Mutating an antibody against a MoaD/ThiS family protein

The target was a MoaD/ThiS family protein from a Bacillota bacterium: MARIVLHLTLRKHAEEKEIELSLQEPMPLLGFLASRQIPADQVGLVVRNGRWEDKNTCLIHNDDRIELFPFLQGG

The starting antibody Fv had a heavy chain (HC) and a light chain (LC), each numbered sequentially: VH: EVQLQQSGAELVRPGALVKLSCKASGFTSTYIGIHWVKQRPEQGLEWIGWIMIQLGISIYDPRFRGKASITADTSSNTAYLQLSSLTSEDAAVYYCATYVGEKSMTMHYWGQGTTLTVSA VL: DIQMTQSPSSLFASLGGKVTITCKASQDINKDLAWFQHKPGKGPRLLIHYASTLQPGIPSRFSGSGSGRDYSFSISNLEPEDIATYYCLQSVKPPTFGGGTKLEIK

Predicted structure:
Amino acid sequence: MARIVLHLTLRKHAEEKEIELSLQEPMPLLGFLASRQIPADQVGLVVRNGRWEDKNTCLIHNDDRIELFPFLQGG
Amino acid sequence: EVQLQQSGAELVRPGALVKLSCKASGFTSTYIGIHWVKQRPEQGLEWIGWIMIQLGISIYDPRFRGKASITADTSSNTAYLQLSSLTSEDAAVYYCATYVGEKSMTMHYWGQGTTLTVSA
Amino acid sequence: DIQMTQSPSSLFASLGGKVTITCKASQDINKDLAWFQHKPGKGPRLLIHYASTLQPGIPSRFSGSGSGRDYSFSISNLEPEDIATYYCLQSVKPPTFGGGTKLEIK
């Protein structure tokens, strides 16, 4: 199963600490965010399996670990 | 105001280990993310990795795995860059930088840099 | 990895003039491009992020534009304090920098 971890202020968009997905085929990260009503513009850093990934092109594969970090400070 | 204060210049021998520090202050946020960057005149600027101080979560450019170790001390809001098995290729200026803002994970504020010299 | 090709590598210009620096990315970076000013003995200073957004406190004579893979940075009404090296940076993926542009003013 894929595991999606919402960090910091992003956790307000989900009840569980980690979201688990069973995927038959790769899913776009942006599609996942939309399906969970998570505003994509609040997501700053996307880490897929320990690697920084482009938010706009990232695909979630089954068995992936995805960690999402918000933008932290506004001026 | 946001400030990043880096440790002083280092002169070390080949094969040695060094630990550089970057102390963050003036943040209103509880959570602080720190980039580490290497600068050599002929090689330009290279990203080493990033750490979220309070969570201890770090990521690295693959080219620096085994060379660099990024850690943090939450109580002092300090990030560390440890470099092992030093060679002349490691002689450089090392910067820490932080991201702050709403559109990009870019490097909004930078430390003053730490010069590392490696000599026999 | 995304390669950033910055040109020119050096420039000479006159006070009150205008210069333009370009950066080309090896792939689309969705405007996630920043411009920095770097002077000896100091850390870089962020001037522009997200291709065209000026940082607070940066004079409006600095500007940026571009999309996709092609980005430009301009300084108008050049002042002596603008003598520096300038860099671009993408941060859509692991950050990579342009090679830098050394600006000198006659």

All structures and binding effects here are computed predictions, not measurements.

The first mutant, HC I57→F, was predicted to bind on par with the starting design. In CDR-H2, isoleucine had rested against target F69, and the larger ring also reached target V47 and E67. Lost contacts, from HC W50 to target F69 and HC M105 to target F71, may have offset that gain. The mutation was not kept.

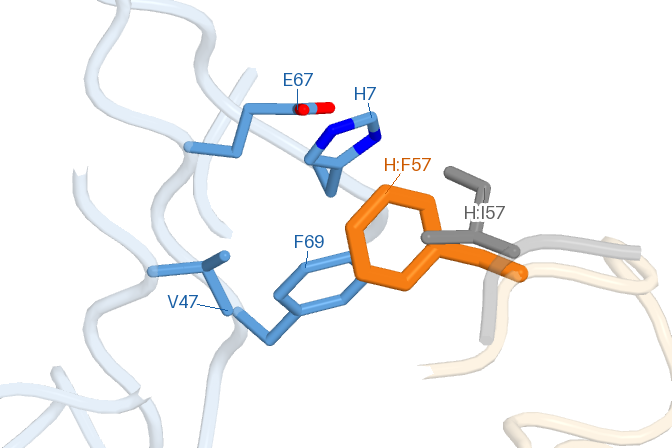
HC I57→F near target V47, E67 and F69, with the old side chain gray, the new one orange and target residues blue. In every panel, a dashed line is a polar contact in that particular model; some don't hold up in repeat predictions, and the text doesn't count them.

HC F27→L left modeled binding essentially unchanged and was also set aside. Neither side chain made lasting contact with the target from this CDR-H1 position.

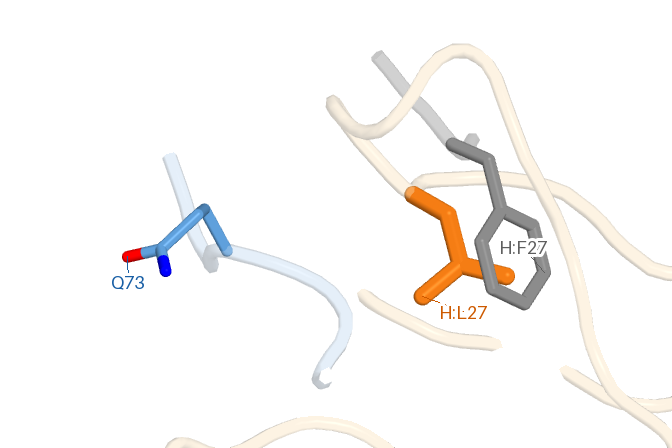
HC F27→L with target Q73.

Judged against the starting design, HC Y99→T + LC S91→V had a firmer predicted hold and became the best design so far. In CDR-H3, threonine gave up most of tyrosine's contact with target L72, while in CDR-L3, valine only grazed target W52, as serine had. Next door, LC V92 gained a backbone hydrogen bond with target D54. The loops may have settled better, but neither mutation could be credited alone.

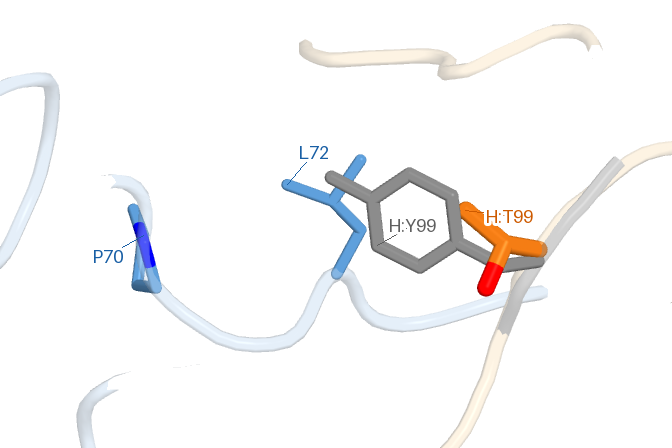
HC Y99→T with target P70 and L72.

For HC F27→Q + HC E102→F, predicted binding deteriorated sharply. HC F27 had by now come to lie against target G74, and HC E102 in CDR-H3 had skimmed target D41 and F71. The mutant could not be placed reliably on the target, so no new contacts could explain the drop.

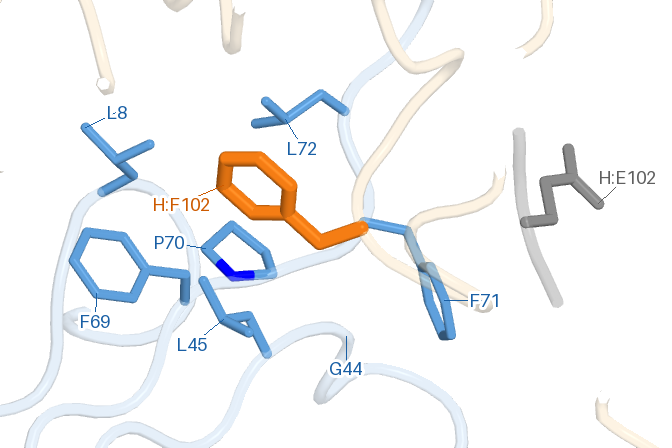
HC E102→F, laid onto the earlier design's pose, with target F69, P70, F71 and L72.

With LC P94→D in place, the antibody was expected to bind better, and the mutation was carried forward. This CDR-L3 proline had simply leaned on target W52. Aspartate formed a salt bridge with target R51 and hydrogen bonds with the backbone of target W52, and framework HC P62 also came against that arginine. Pairing opposite charges and satisfying the backbone probably outweighed a hydrogen bond lost between LC V92 and target W52.

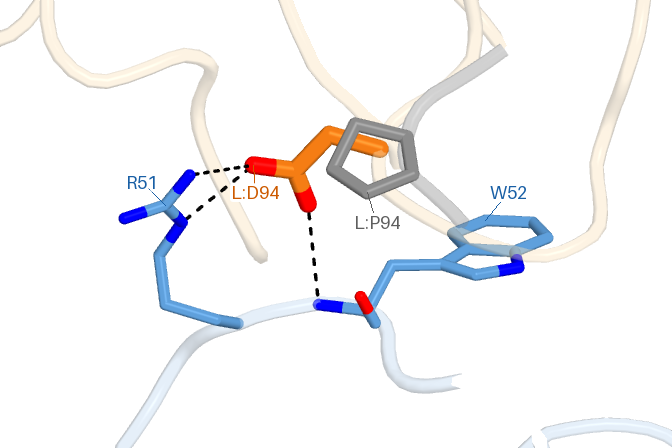
LC P94→D with target R51 and W52.

Carrying HC E102→G + LC V92→I, the modeled antibody bound less readily. Isoleucine kept valine's contacts with target D54 and added a backbone hydrogen bond to target W52, while glycine, like glutamate, hardly met target F71. HC W50 lost touch with target W52, but the contacts offered no clear explanation.

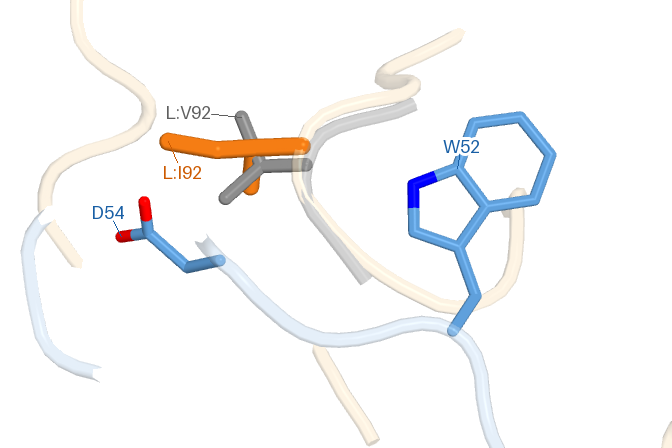
LC V92→I with target W52 and D54.

The HC G101→A + LC V92→Y mutant was predicted to bind far more weakly than the best design so far. Both positions lost backbone hydrogen bonds, HC 101 in CDR-H3 with target L72 and LC 92 with target D54. Glycine may allow a close approach that even a methyl group hinders, though the bulky tyrosine could have shared the blame.

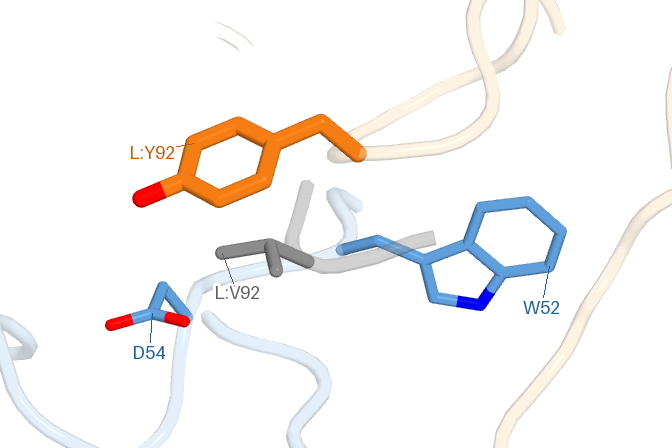
LC V92→Y with target W52 and D54.

HC Y31→N + HC I57→F strengthened computed binding, and both mutations were kept. Asparagine in CDR-H1 sat against target L8 as tyrosine had, phenylalanine again spanned target V47, E67 and F69, and LC V91 closed onto target W52. Since HC I57→F alone had been neutral in the starting design, the gain may have come from asparagine, from the pair, or from phenylalanine suiting the altered interface.

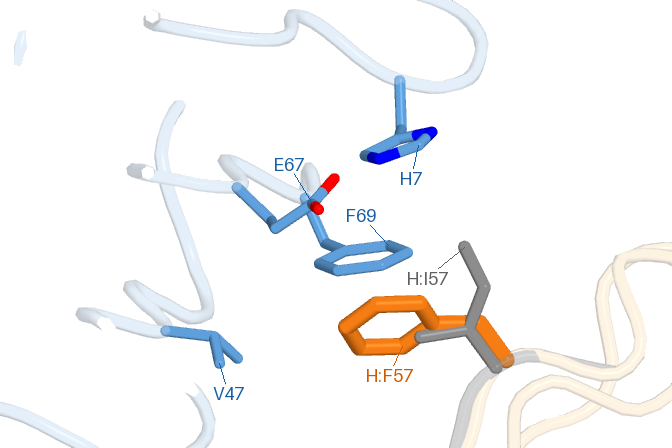
HC I57→F with target H7, V47, E67 and F69.

Compared with that new best design, HC L55→F + HC G101→I had a much looser predicted hold. Phenylalanine in CDR-H2 kept leucine's contact with target H7 and added target L8, but isoleucine lost glycine's backbone hydrogen bond with target L72 and found no stable partner. As in the mutant with alanine there, HC T28 also lost its bond to target G74. The repetition pointed toward the glycine, although it was never changed alone.

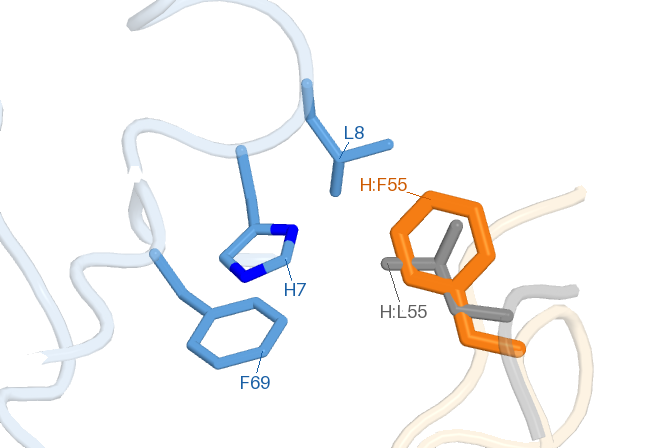
HC L55→F with target H7, L8 and F69.

For HC L55→R, predicted binding stayed about the same, so leucine remained. Arginine hydrogen-bonded to target H7 where leucine had pressed against it. Histidine offers both a flat ring and polar nitrogens, and the trade was apparently even.

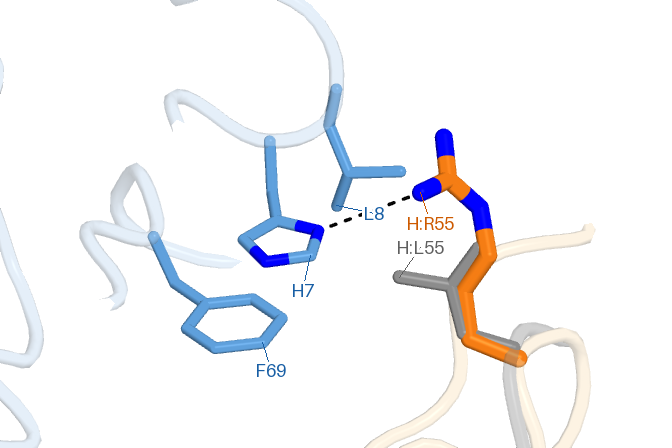
HC L55→R with target H7, L8 and F69.

With HC M105→L, the antibody was expected to bind worse. This CDR-H3 methionine had nestled among target G44, L45, W52, F71 and L72, and of those leucine retained only L45 and W52. Both side chains are hydrophobic, so the likely difference was shape: methionine is long and flexible, leucine shorter and branched.

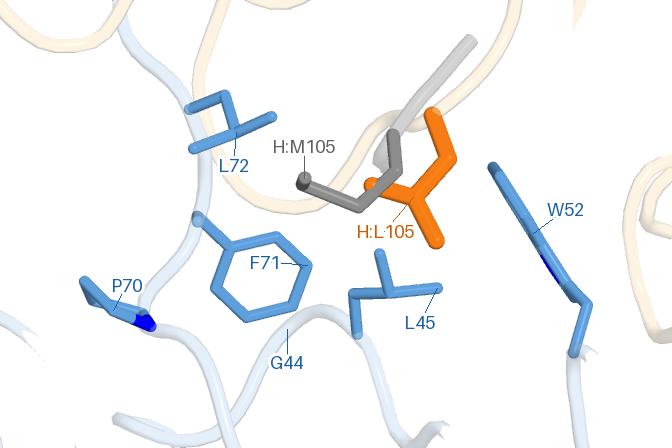
HC M105→L with target G44, L45, W52, F71 and L72.

Given HC I59→Y + HC M105→S, the antibody bound less readily in the model. The small, polar serine only brushed target G44 and F71. Tyrosine in CDR-H2 kept target V47, exchanged target W52 for G50 and F69, and hydrogen-bonded to target E67, but HC F57 lost target V47, E67 and F69. Crowding between the rings and a vacated hydrophobic patch could both have contributed.

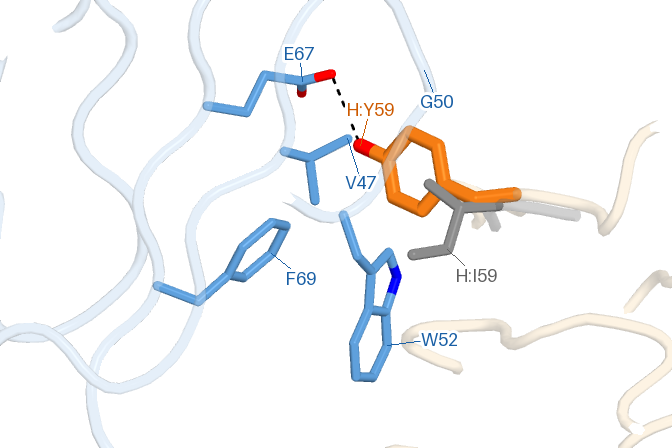
HC I59→Y with target V47, G50, W52, E67 and F69.

The HC T99→F + HC M105→P mutant was predicted to bind far more weakly than the best design so far. Phenylalanine reached target L72, which threonine had scarcely touched, but proline kept only target W52 among methionine's partners. Hydrogen bonds from HC R65 to target G50 and between the backbones of LC D94 and target W52 also disappeared. Rigid proline or the added ring may have reshaped CDR-H3.

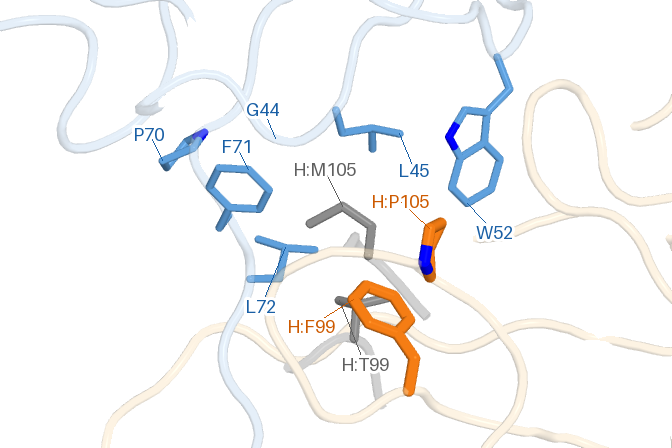
HC T99→F + HC M105→P with target L45, W52, F71 and L72.

HC L55→V + HC K103→L greatly weakened modeled binding. The shorter valine met target L8 instead of target H7, and LC V91 came away from target W52. In CDR-H3, leucine stayed at the fringe of target F71, as lysine had. These modest shifts did not explain so large a loss.

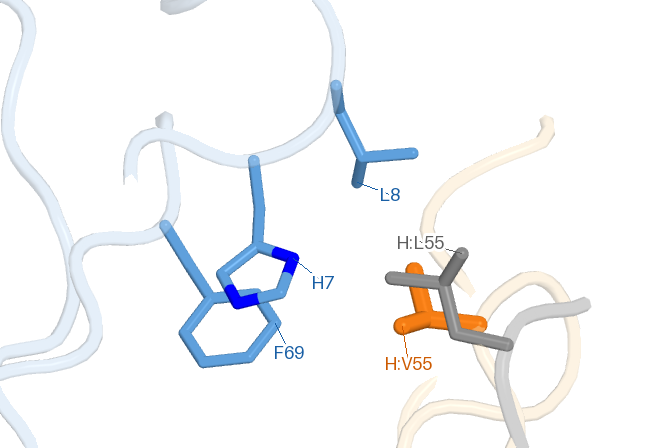
HC L55→V with target H7, L8 and F69.

Against the best design so far, HC V100→H + HC M105→L had a looser predicted hold. Histidine in CDR-H3 kept valine's contact with target G74 and added a hydrogen bond to its backbone, while HC T28 lost its own bond there. Leucine preserved more of methionine's contacts this time but still missed target L72, consistent with the cost of that mutation alone.

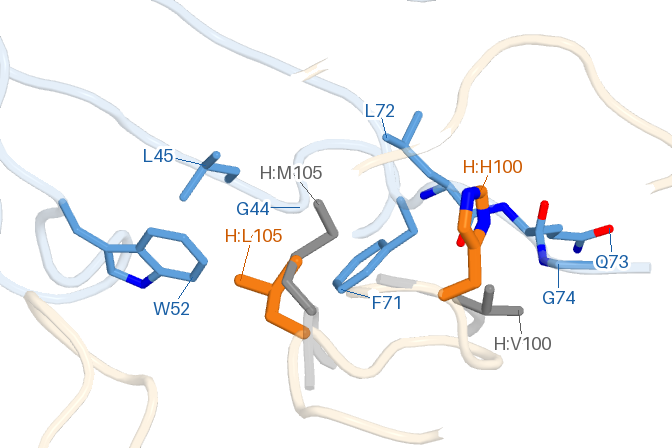
HC V100→H + HC M105→L with target W52, F71, L72 and G74.

Carrying LC K93→R, the antibody was predicted to bind much as before, and lysine stayed. In CDR-L3, lysine had lain against target E53 and D54. Arginine kept the latter contact and formed a salt bridge with the former, perhaps adding little because a positive charge was already nearby.

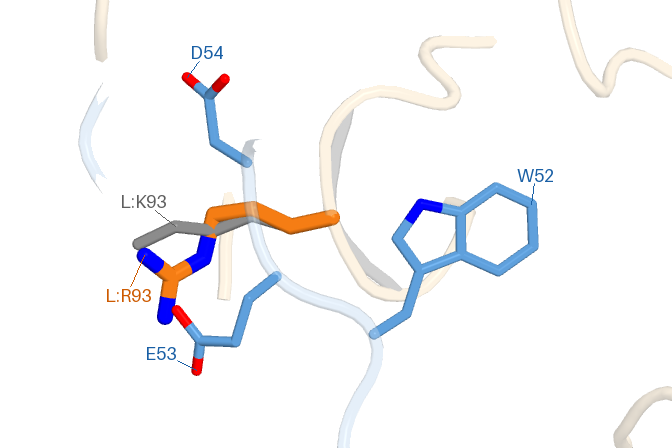
LC K93→R with target W52, E53 and D54.

The best design overall combined HC Y31→N + HC I57→F + HC Y99→T + LC S91→V + LC P94→D. Its interface was modeled with confidence, and it was predicted to bind far better than the start.

Its sequence was: VH: EVQLQQSGAELVRPGALVKLSCKASGFTSTNIGIHWVKQRPEQGLEWIGWIMIQLGFSIYDPRFRGKASITADTSSNTAYLQLSSLTSEDAAVYYCATTVGEKSMTMHYWGQGTTLTVSA VL: DIQMTQSPSSLFASLGGKVTITCKASQDINKDLAWFQHKPGKGPRLLIHYASTLQPGIPSRFSGSGSGRDYSFSISNLEPEDIATYYCLQVVKDPTFGGGTKLEIK

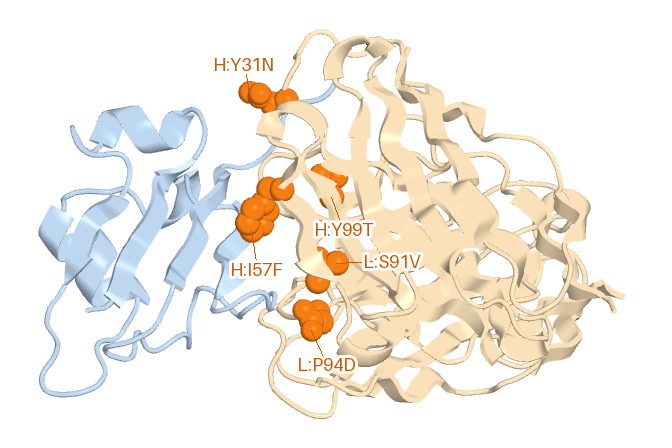
The final complex, with the target pale blue, the antibody pale orange and the mutated side chains as orange spheres.

For this target, the predictions favored hydrophobic coverage bordered by well-placed polar contacts. They preferred flexible methionine at HC 105, stretching from target L45 and W52 to F71 and L72, and aspartate at LC 94, facing target R51 and the backbone of W52. HC H35, HC W47, HC I59, LC V91 and LC P95 surrounded that tryptophan, while HC W50, HC M52 and HC F57 covered target F69. Threonine at HC 99 with valine at LC 91 was favored as a pair, as was asparagine at HC 31 with phenylalanine at HC 57. HC 55 accepted leucine or arginine beside target H7, and LC 93 lysine or arginine beside target E53.

The predictions argued most directly against shortening HC M105. On the weaker evidence of paired mutations, they also favored keeping glycine at HC 101 and valine at LC 92, whose backbones bonded to target L72 and D54, and leaving HC E102 and HC K103 alone. Larger side chains tended not to help when their new contacts came with the loss of existing ones.